The surface this nanobody covers is largely helical, with exposed leucine, valine, isoleucine and methionine side chains set among asparagines and serines. It belongs to a bacterial DUF4325 domain-containing protein. All structures and binding outcomes here are computed, not measured.

Target: MNTIIISQFSNEAASKTKGLILREHIEKFLSANEECITVDFKGITRFASPFFNNSFSALALIYGFSVIRSIHLINIDEVGRMTYETSLSNAEMVSDHPEQINQINQIIENTPKKVML

Starting nanobody: QWQLVESGGGLVQAGGSLRLSCTASGFNDDIDLMGWYRQTAGNEREWVAFILFGVLALYADSVKGRFTISRDNAKNTVYLQMNSLKPEDTAVYYCATIIFIGGNIRNYKSYWGQGTPVTVSS

Modelled complex:
């Protein structure tokens, strides 16, 4: 069993820095063609997109979404699972239809620039 | 306060090369997309190239094989190497950063540089 326990290196699943650490752990198994990868979220209660964007989604862009979706997530609460699914869905949509960002940008394109004083 | 500092534009003959750069500073959130859009007179801005989550370079079909986007992680700088330039590449090139609100691609903030004119003469 190829199990990565997040609490061994992080008390959260919210930051880019910790996402990059998880990516490194998962990538070791993927590059060795290991199967049945499990990520254990026991004790983790804080979740945000930068963690998932820079771990699962970054790897999905490299190795394929079906490969990454085969990874088992255990002891993850509903907020964490929703954050994971949103991150993967966003990455897949952007990578498949990068031109659509411009169409979405038309809806909120007028978001004010920060003033450069 | 955030800044996007662009450089590298100008006038070049068809077949030539230019390298654009853009340095981002002062952003409170992690940038999800960073790259380049361009705009010709009378048209809407079109995407050219960007890097998604610092991992995947994506290109518009019109520039694939001729343009290369790269990132200097130490300086939070992206570069657009434009080779084999054509008169059709004449445009104002805008550095852009995009940050997804709450991780949702339907809601995002976009930040734009001042624009860098590029003219490709035949």

Numbering is sequential along each chain, with no antibody scheme, and every swap is in the binder. At the start, its CDR2 loop covers target Leu61, Ala91 and Val94, while CDR3 reaches from target Asn90 to Ile108.

Aspartate in place of Leu33 and Gly102, with leucine in place of Lys109, is a large predicted loss for binding. Leu33 rests on target Ile101, while the other two only graze the target. The variant has no reliable pose; charging a hydrophobic contact is one possible cause.

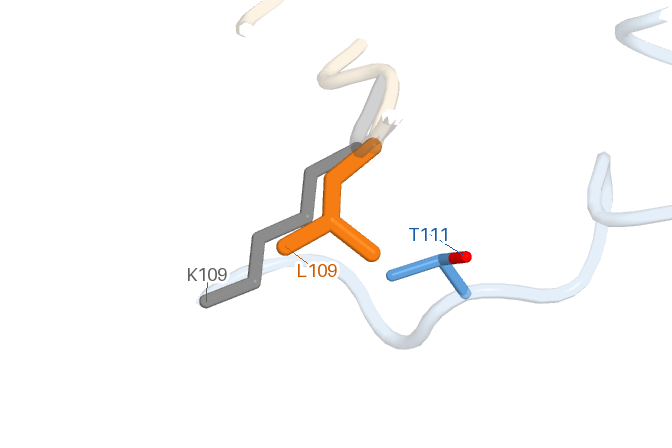
Leucine (orange) in place of Lys109 (gray), overlaid on the earlier pose, with target Thr111 (blue). These views use one predicted model apiece and draw its polar contacts as dashes; the text follows the consensus of the predictions, so the two can differ.

The variant with arginine in place of Asp30 and aspartate in place of Asn107 is a better predicted binder than the start. Position 30 leaves target Lys16 to brush Ser49 and Pro50, and binder Asp29 takes up that lysine, a suitable charge partner. Binder Asp107 makes no lasting contact. Both swaps enter the working design.

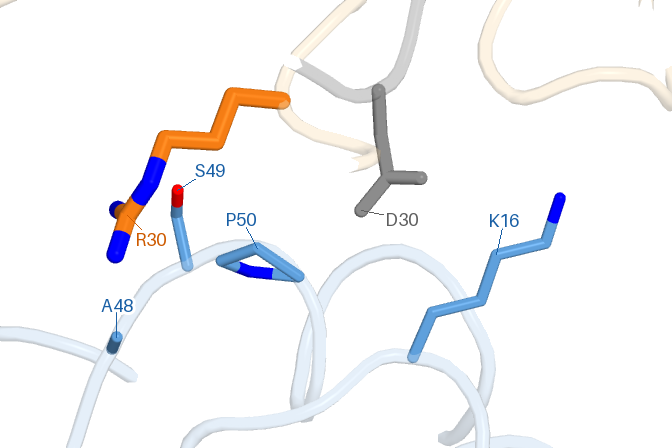
Arginine in place of Asp30, with target Lys16, Ser49 and Pro50.

Once tyrosine is in place of Leu52 and glutamate in place of Ile105, predicted affinity is far lower. Leu52 sits against target Leu61, Ala91 and Val94, and Ile105 against target Met93 and Ile104. No clear pose emerges, perhaps because these greasy patches resist added bulk or charge.

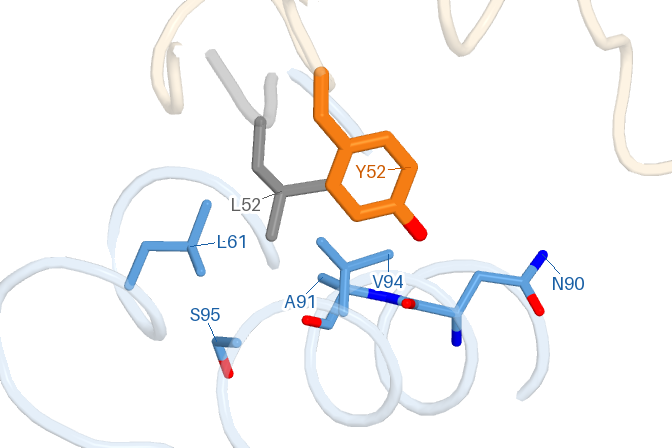
Tyrosine in place of Leu52, with target Leu61, Ala91 and Val94.

With isoleucine in place of Phe53 and valine in place of Ile98, modelled binding is much worse. The Phe53 ring spans target Asn53, Ser57 and Ala91, whereas Ile98 has no regular partner. Losing the ring is the likelier problem, though the variant's placement is uncertain.

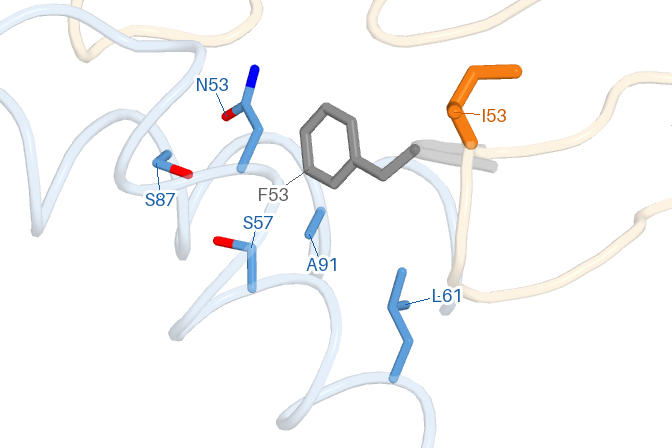
Isoleucine in place of Phe53, overlaid on the earlier pose, with target Asn53, Ser57 and Ala91.

When you put valine in place of Ile105 and glycine in place of Arg106, predicted affinity rises. Position 105 moves from target Met93 and Ile104 to Thr86, Ser89 and Asn90. Where the arginine has no stable contact, glycine makes a backbone hydrogen bond to target Asn90, possibly helped by its flexibility. Both swaps are kept.

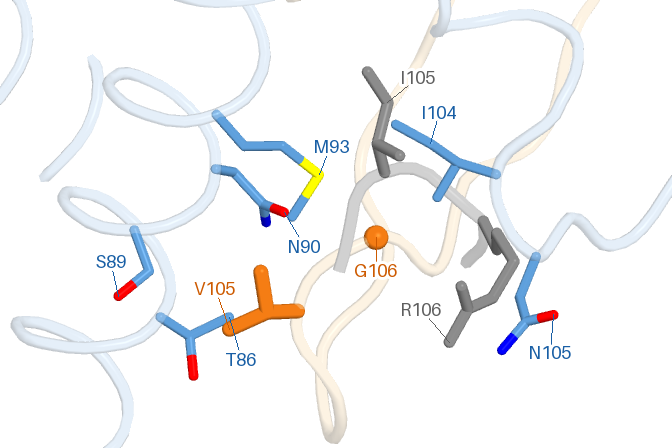
Valine and glycine in place of Ile105 and Arg106, the old binder overlaid on the new pose, with target Thr86 and Asn90.

Aspartate in place of Arg30, with tryptophan in place of Tyr108, is a heavy loss for computed binding. Position 30 leaves target Pro50, and binder Asp29 loses target Lys16. The pose shifts, trading tyrosine's hydrogen bonds to target Ile101, Gln106 and Ile107 for tryptophan packing against Met93, Val94 and Ile101. Either swap could be responsible.

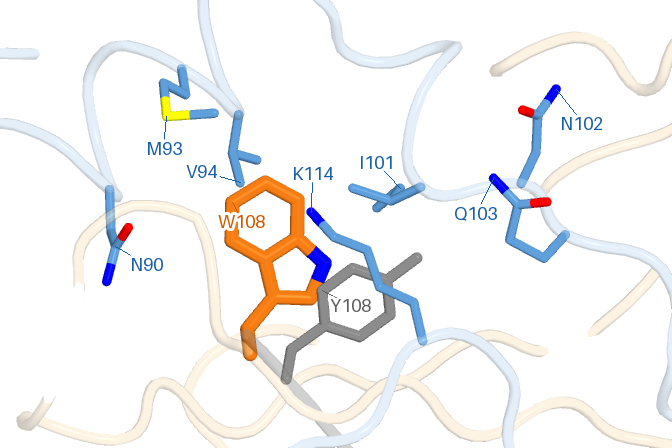
Tryptophan in place of Tyr108, with target Met93, Val94 and Ile101.

A variant with arginine in place of Phe50, serine in place of Leu56 and lysine in place of Tyr108 is predicted to be a far worse binder. The original side chains cover target Val94, Pro98, Leu61, Ile101 and Ile104. Polar replacements probably suit that nonpolar surface poorly, and no dependable pose appears.

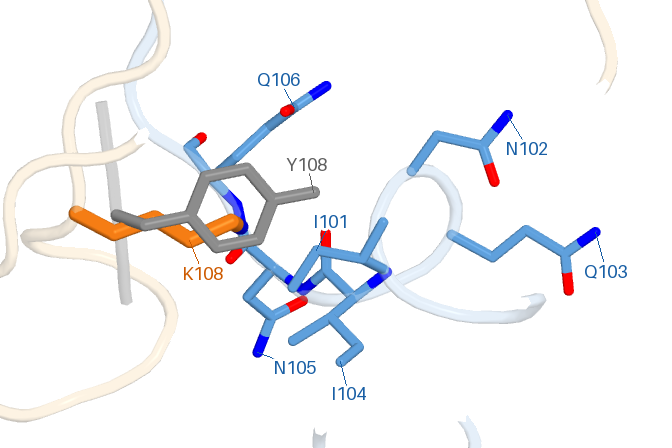
Lysine in place of Tyr108, overlaid on the earlier pose, with target Ile101, Ile104 and Gln106.

With histidine in place of Asp32 and phenylalanine in place of Tyr108, expected affinity is much lower. Histidine preserves the hydrogen bond to target Asn53. Phenylalanine, in a shifted pose, keeps only target Ile101, suggesting that tyrosine's hydroxyl helps hold the working design's arrangement.

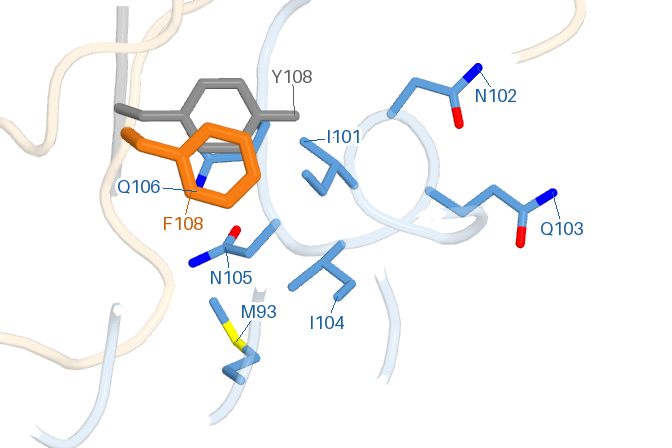
Phenylalanine in place of Tyr108, with target Ile101, Ile104 and Gln106.

With tyrosine in place of both Leu52 and Ile98, predicted binding is far worse. Ile98 now touches target Ile101, so both swaps enlarge side chains already in contact. Crowding is plausible, but there is no trustworthy pose to check.

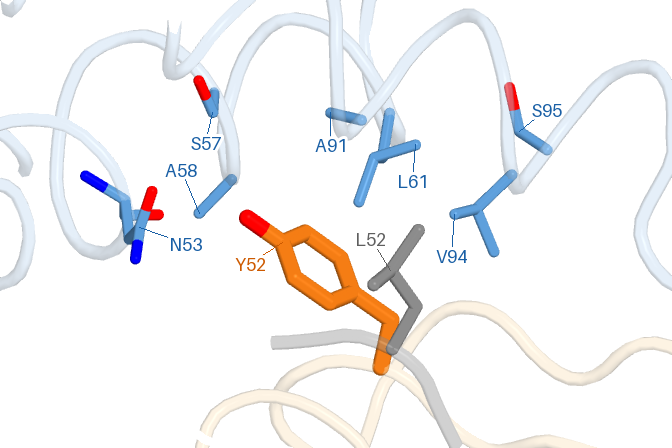
Tyrosine in place of Leu52, overlaid on the earlier pose, with target Leu61, Ala91 and Val94.

Put phenylalanine in place of Leu52 and tyrosine in place of Gly106, and computed affinity falls sharply. Position 52 loses target Leu61 and Ala91 and picks up Ile101 as the binder shifts. Position 106 exchanges its backbone bond to target Asn90 for a hydrogen bond to Gln100. The larger residues may not fit the earlier pose.

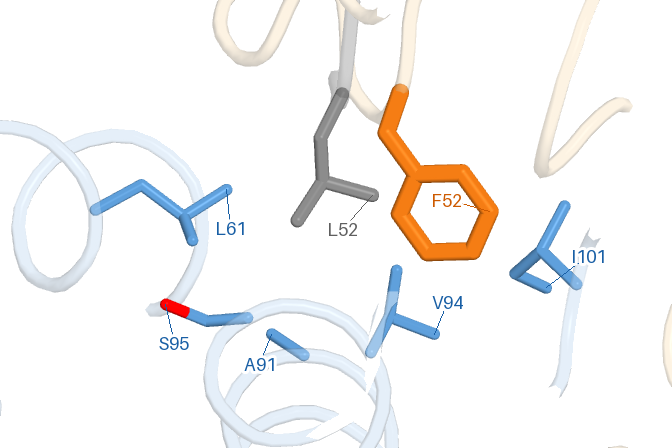
Phenylalanine in place of Leu52, with target Leu61, Val94 and Ile101.

Serine in place of binder Ile101, leucine in place of Val105 and tryptophan in place of Tyr108 are together a large predicted gain. In a new pose, tryptophan's broad ring lies across target Asn90, Met93, Val94 and Ile104, while leucine moves to target Gln100, Gln103 and Ile104. Serine has no consistent contact, and binder Tyr37 gains a hydrogen bond to the backbone of target Ile101. The same tryptophan appears in an earlier losing variant, so its companions seem to matter. All three swaps join the working design.

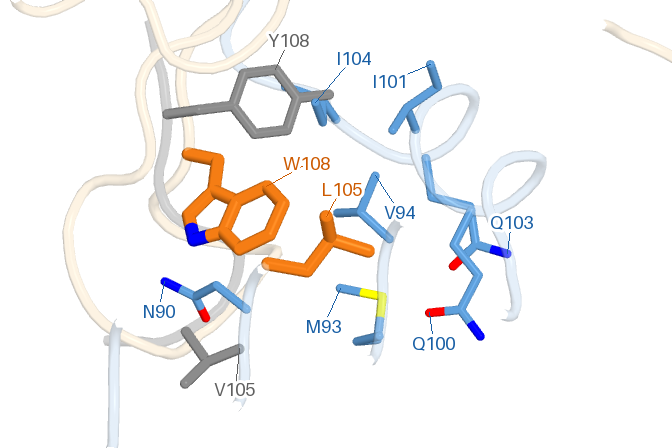
Tryptophan and leucine in place of Tyr108 and Val105, with target Met93, Val94, Gln100 and Ile104.

The variant carrying histidine in place of Phe53 and tyrosine in place of Ser110 is a much poorer predicted binder. Phe53 still covers target Asn53, Ser57 and Ala91, and Ser110 pairs backbone to backbone with target Gln106 and Ile108. No convincing pose forms; the more polar ring or the added bulk could each be disruptive.

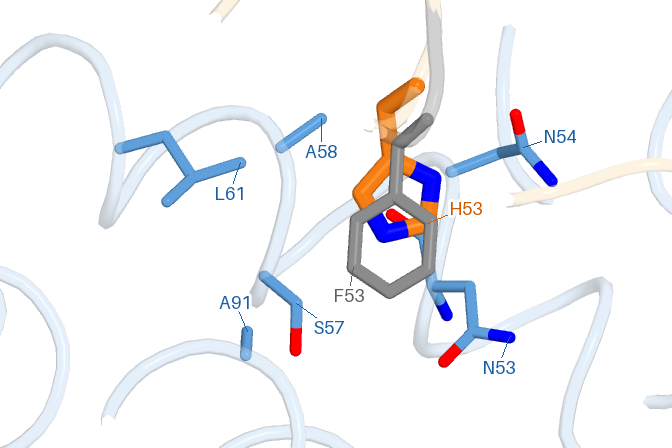
Histidine in place of Phe53, overlaid on the earlier pose, with target Asn53, Ser57 and Ala91.

Once valine is in place of Leu52, methionine in place of Val55 and glutamate in place of Lys109, modelled affinity is far lower. The binder shifts, and both CDR2 positions leave target Leu61. Glutamate also loses the lysine's packing against target Gln106 and Ile108. Hydrophobic character alone may not suffice in CDR2 without the matching shape.

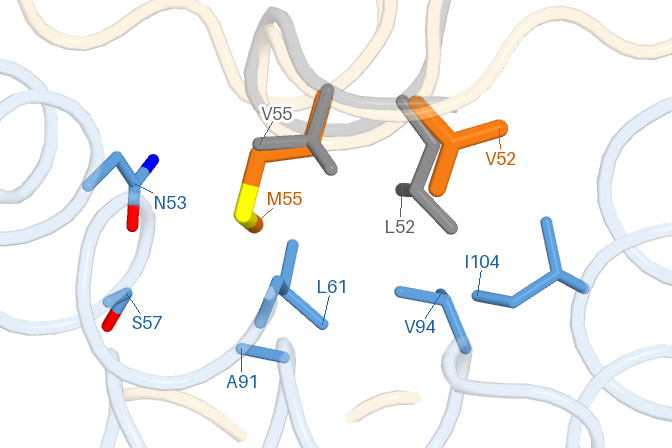
Methionine and valine in place of Val55 and Leu52, the old binder overlaid on the new pose, with target Leu61, Ala91 and Ile104.

With threonine in place of Gly102 and tyrosine in place of Trp108, computed binding is worse. Threonine loses glycine's backbone hydrogen bond to target Asn90. The smaller ring keeps target Met93 and Ile104 but no longer reaches Asn90 or Val94, so both swaps thin the interface.

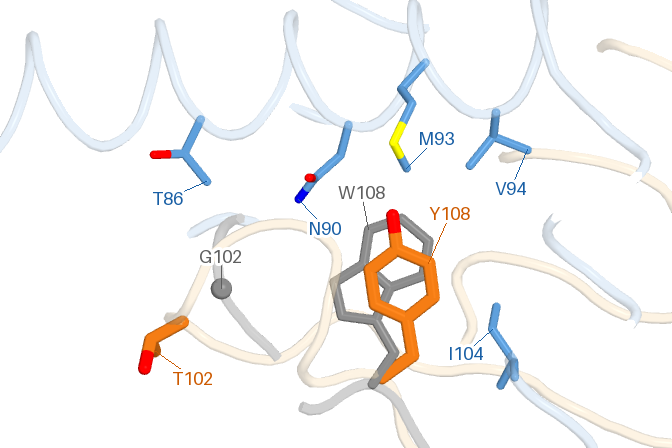
Tyrosine and threonine in place of Trp108 and Gly102, with target Asn90, Met93, Val94 and Ile104.

When you put tryptophan in place of Asp29 and valine in place of Trp108, predicted affinity drops steeply. One swap removes the negative charge beside target Lys16, and the other leaves a side chain probably too short to bridge target Met93 and Ile104. The variant finds no reliable placement.

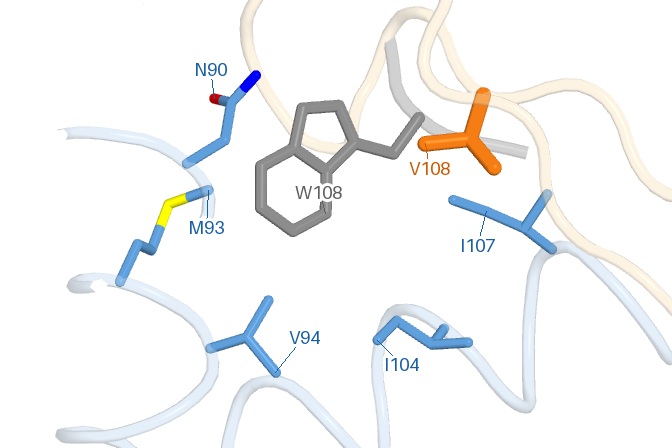
Valine in place of Trp108, with target Met93, Val94 and Ile104.

Leucine in place of Asp107, with histidine in place of Trp108, is a major predicted loss. Position 107 scarcely engages the target either way, while histidine retains only target Ile104. That points to the smaller, more polar ring as the likely cause.

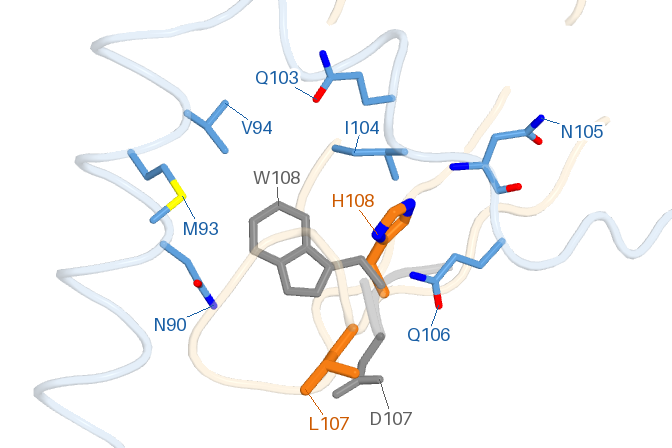
Histidine and leucine in place of Trp108 and Asp107, with target Met93, Ile104 and Gln106.

The best predicted design overall therefore differs from the start at Arg30, Ser101, Leu105, Gly106, Asp107 and Trp108.

Its sequence: QWQLVESGGGLVQAGGSLRLSCTASGFNDRIDLMGWYRQTAGNEREWVAFILFGVLALYADSVKGRFTISRDNAKNTVYLQMNSLKPEDTAVYYCATIIFSGGNLGDWKSYWGQGTPVTVSS

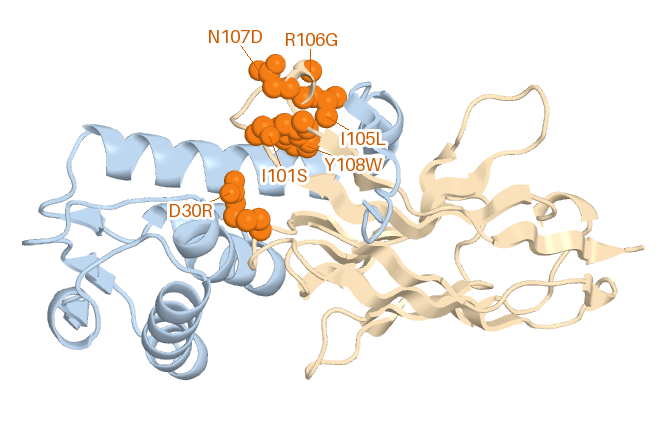
The final complex, with the target pale blue, the binder pale orange and side chains changed from the start as orange spheres.

The predictions favor a binder that fits this target's hydrophobic helical surface closely. In CDR2, that means medium and small aliphatic side chains, Leu52 and Val55, around target Leu61, with the nonpolar Phe53 ring over target Ala91. In CDR3, they favor a broad aromatic, Trp108, across target Met93, Val94 and Ile104, accompanied by binder Leu105 and Ser101. Small binder residues Gly102, Gly106 and Ser110 supply backbone hydrogen bonds, framework Tyr37 and Trp47 hold target Ile101, and the binder's acidic Asp29 meets target Lys16.

They disfavor variants that resize binder position 52, replace the ring at 53, shrink Trp108 or put charges at hydrophobic contacts such as 33, 50 and 105. Because every variant combines swaps, these preferences for single positions remain inferences.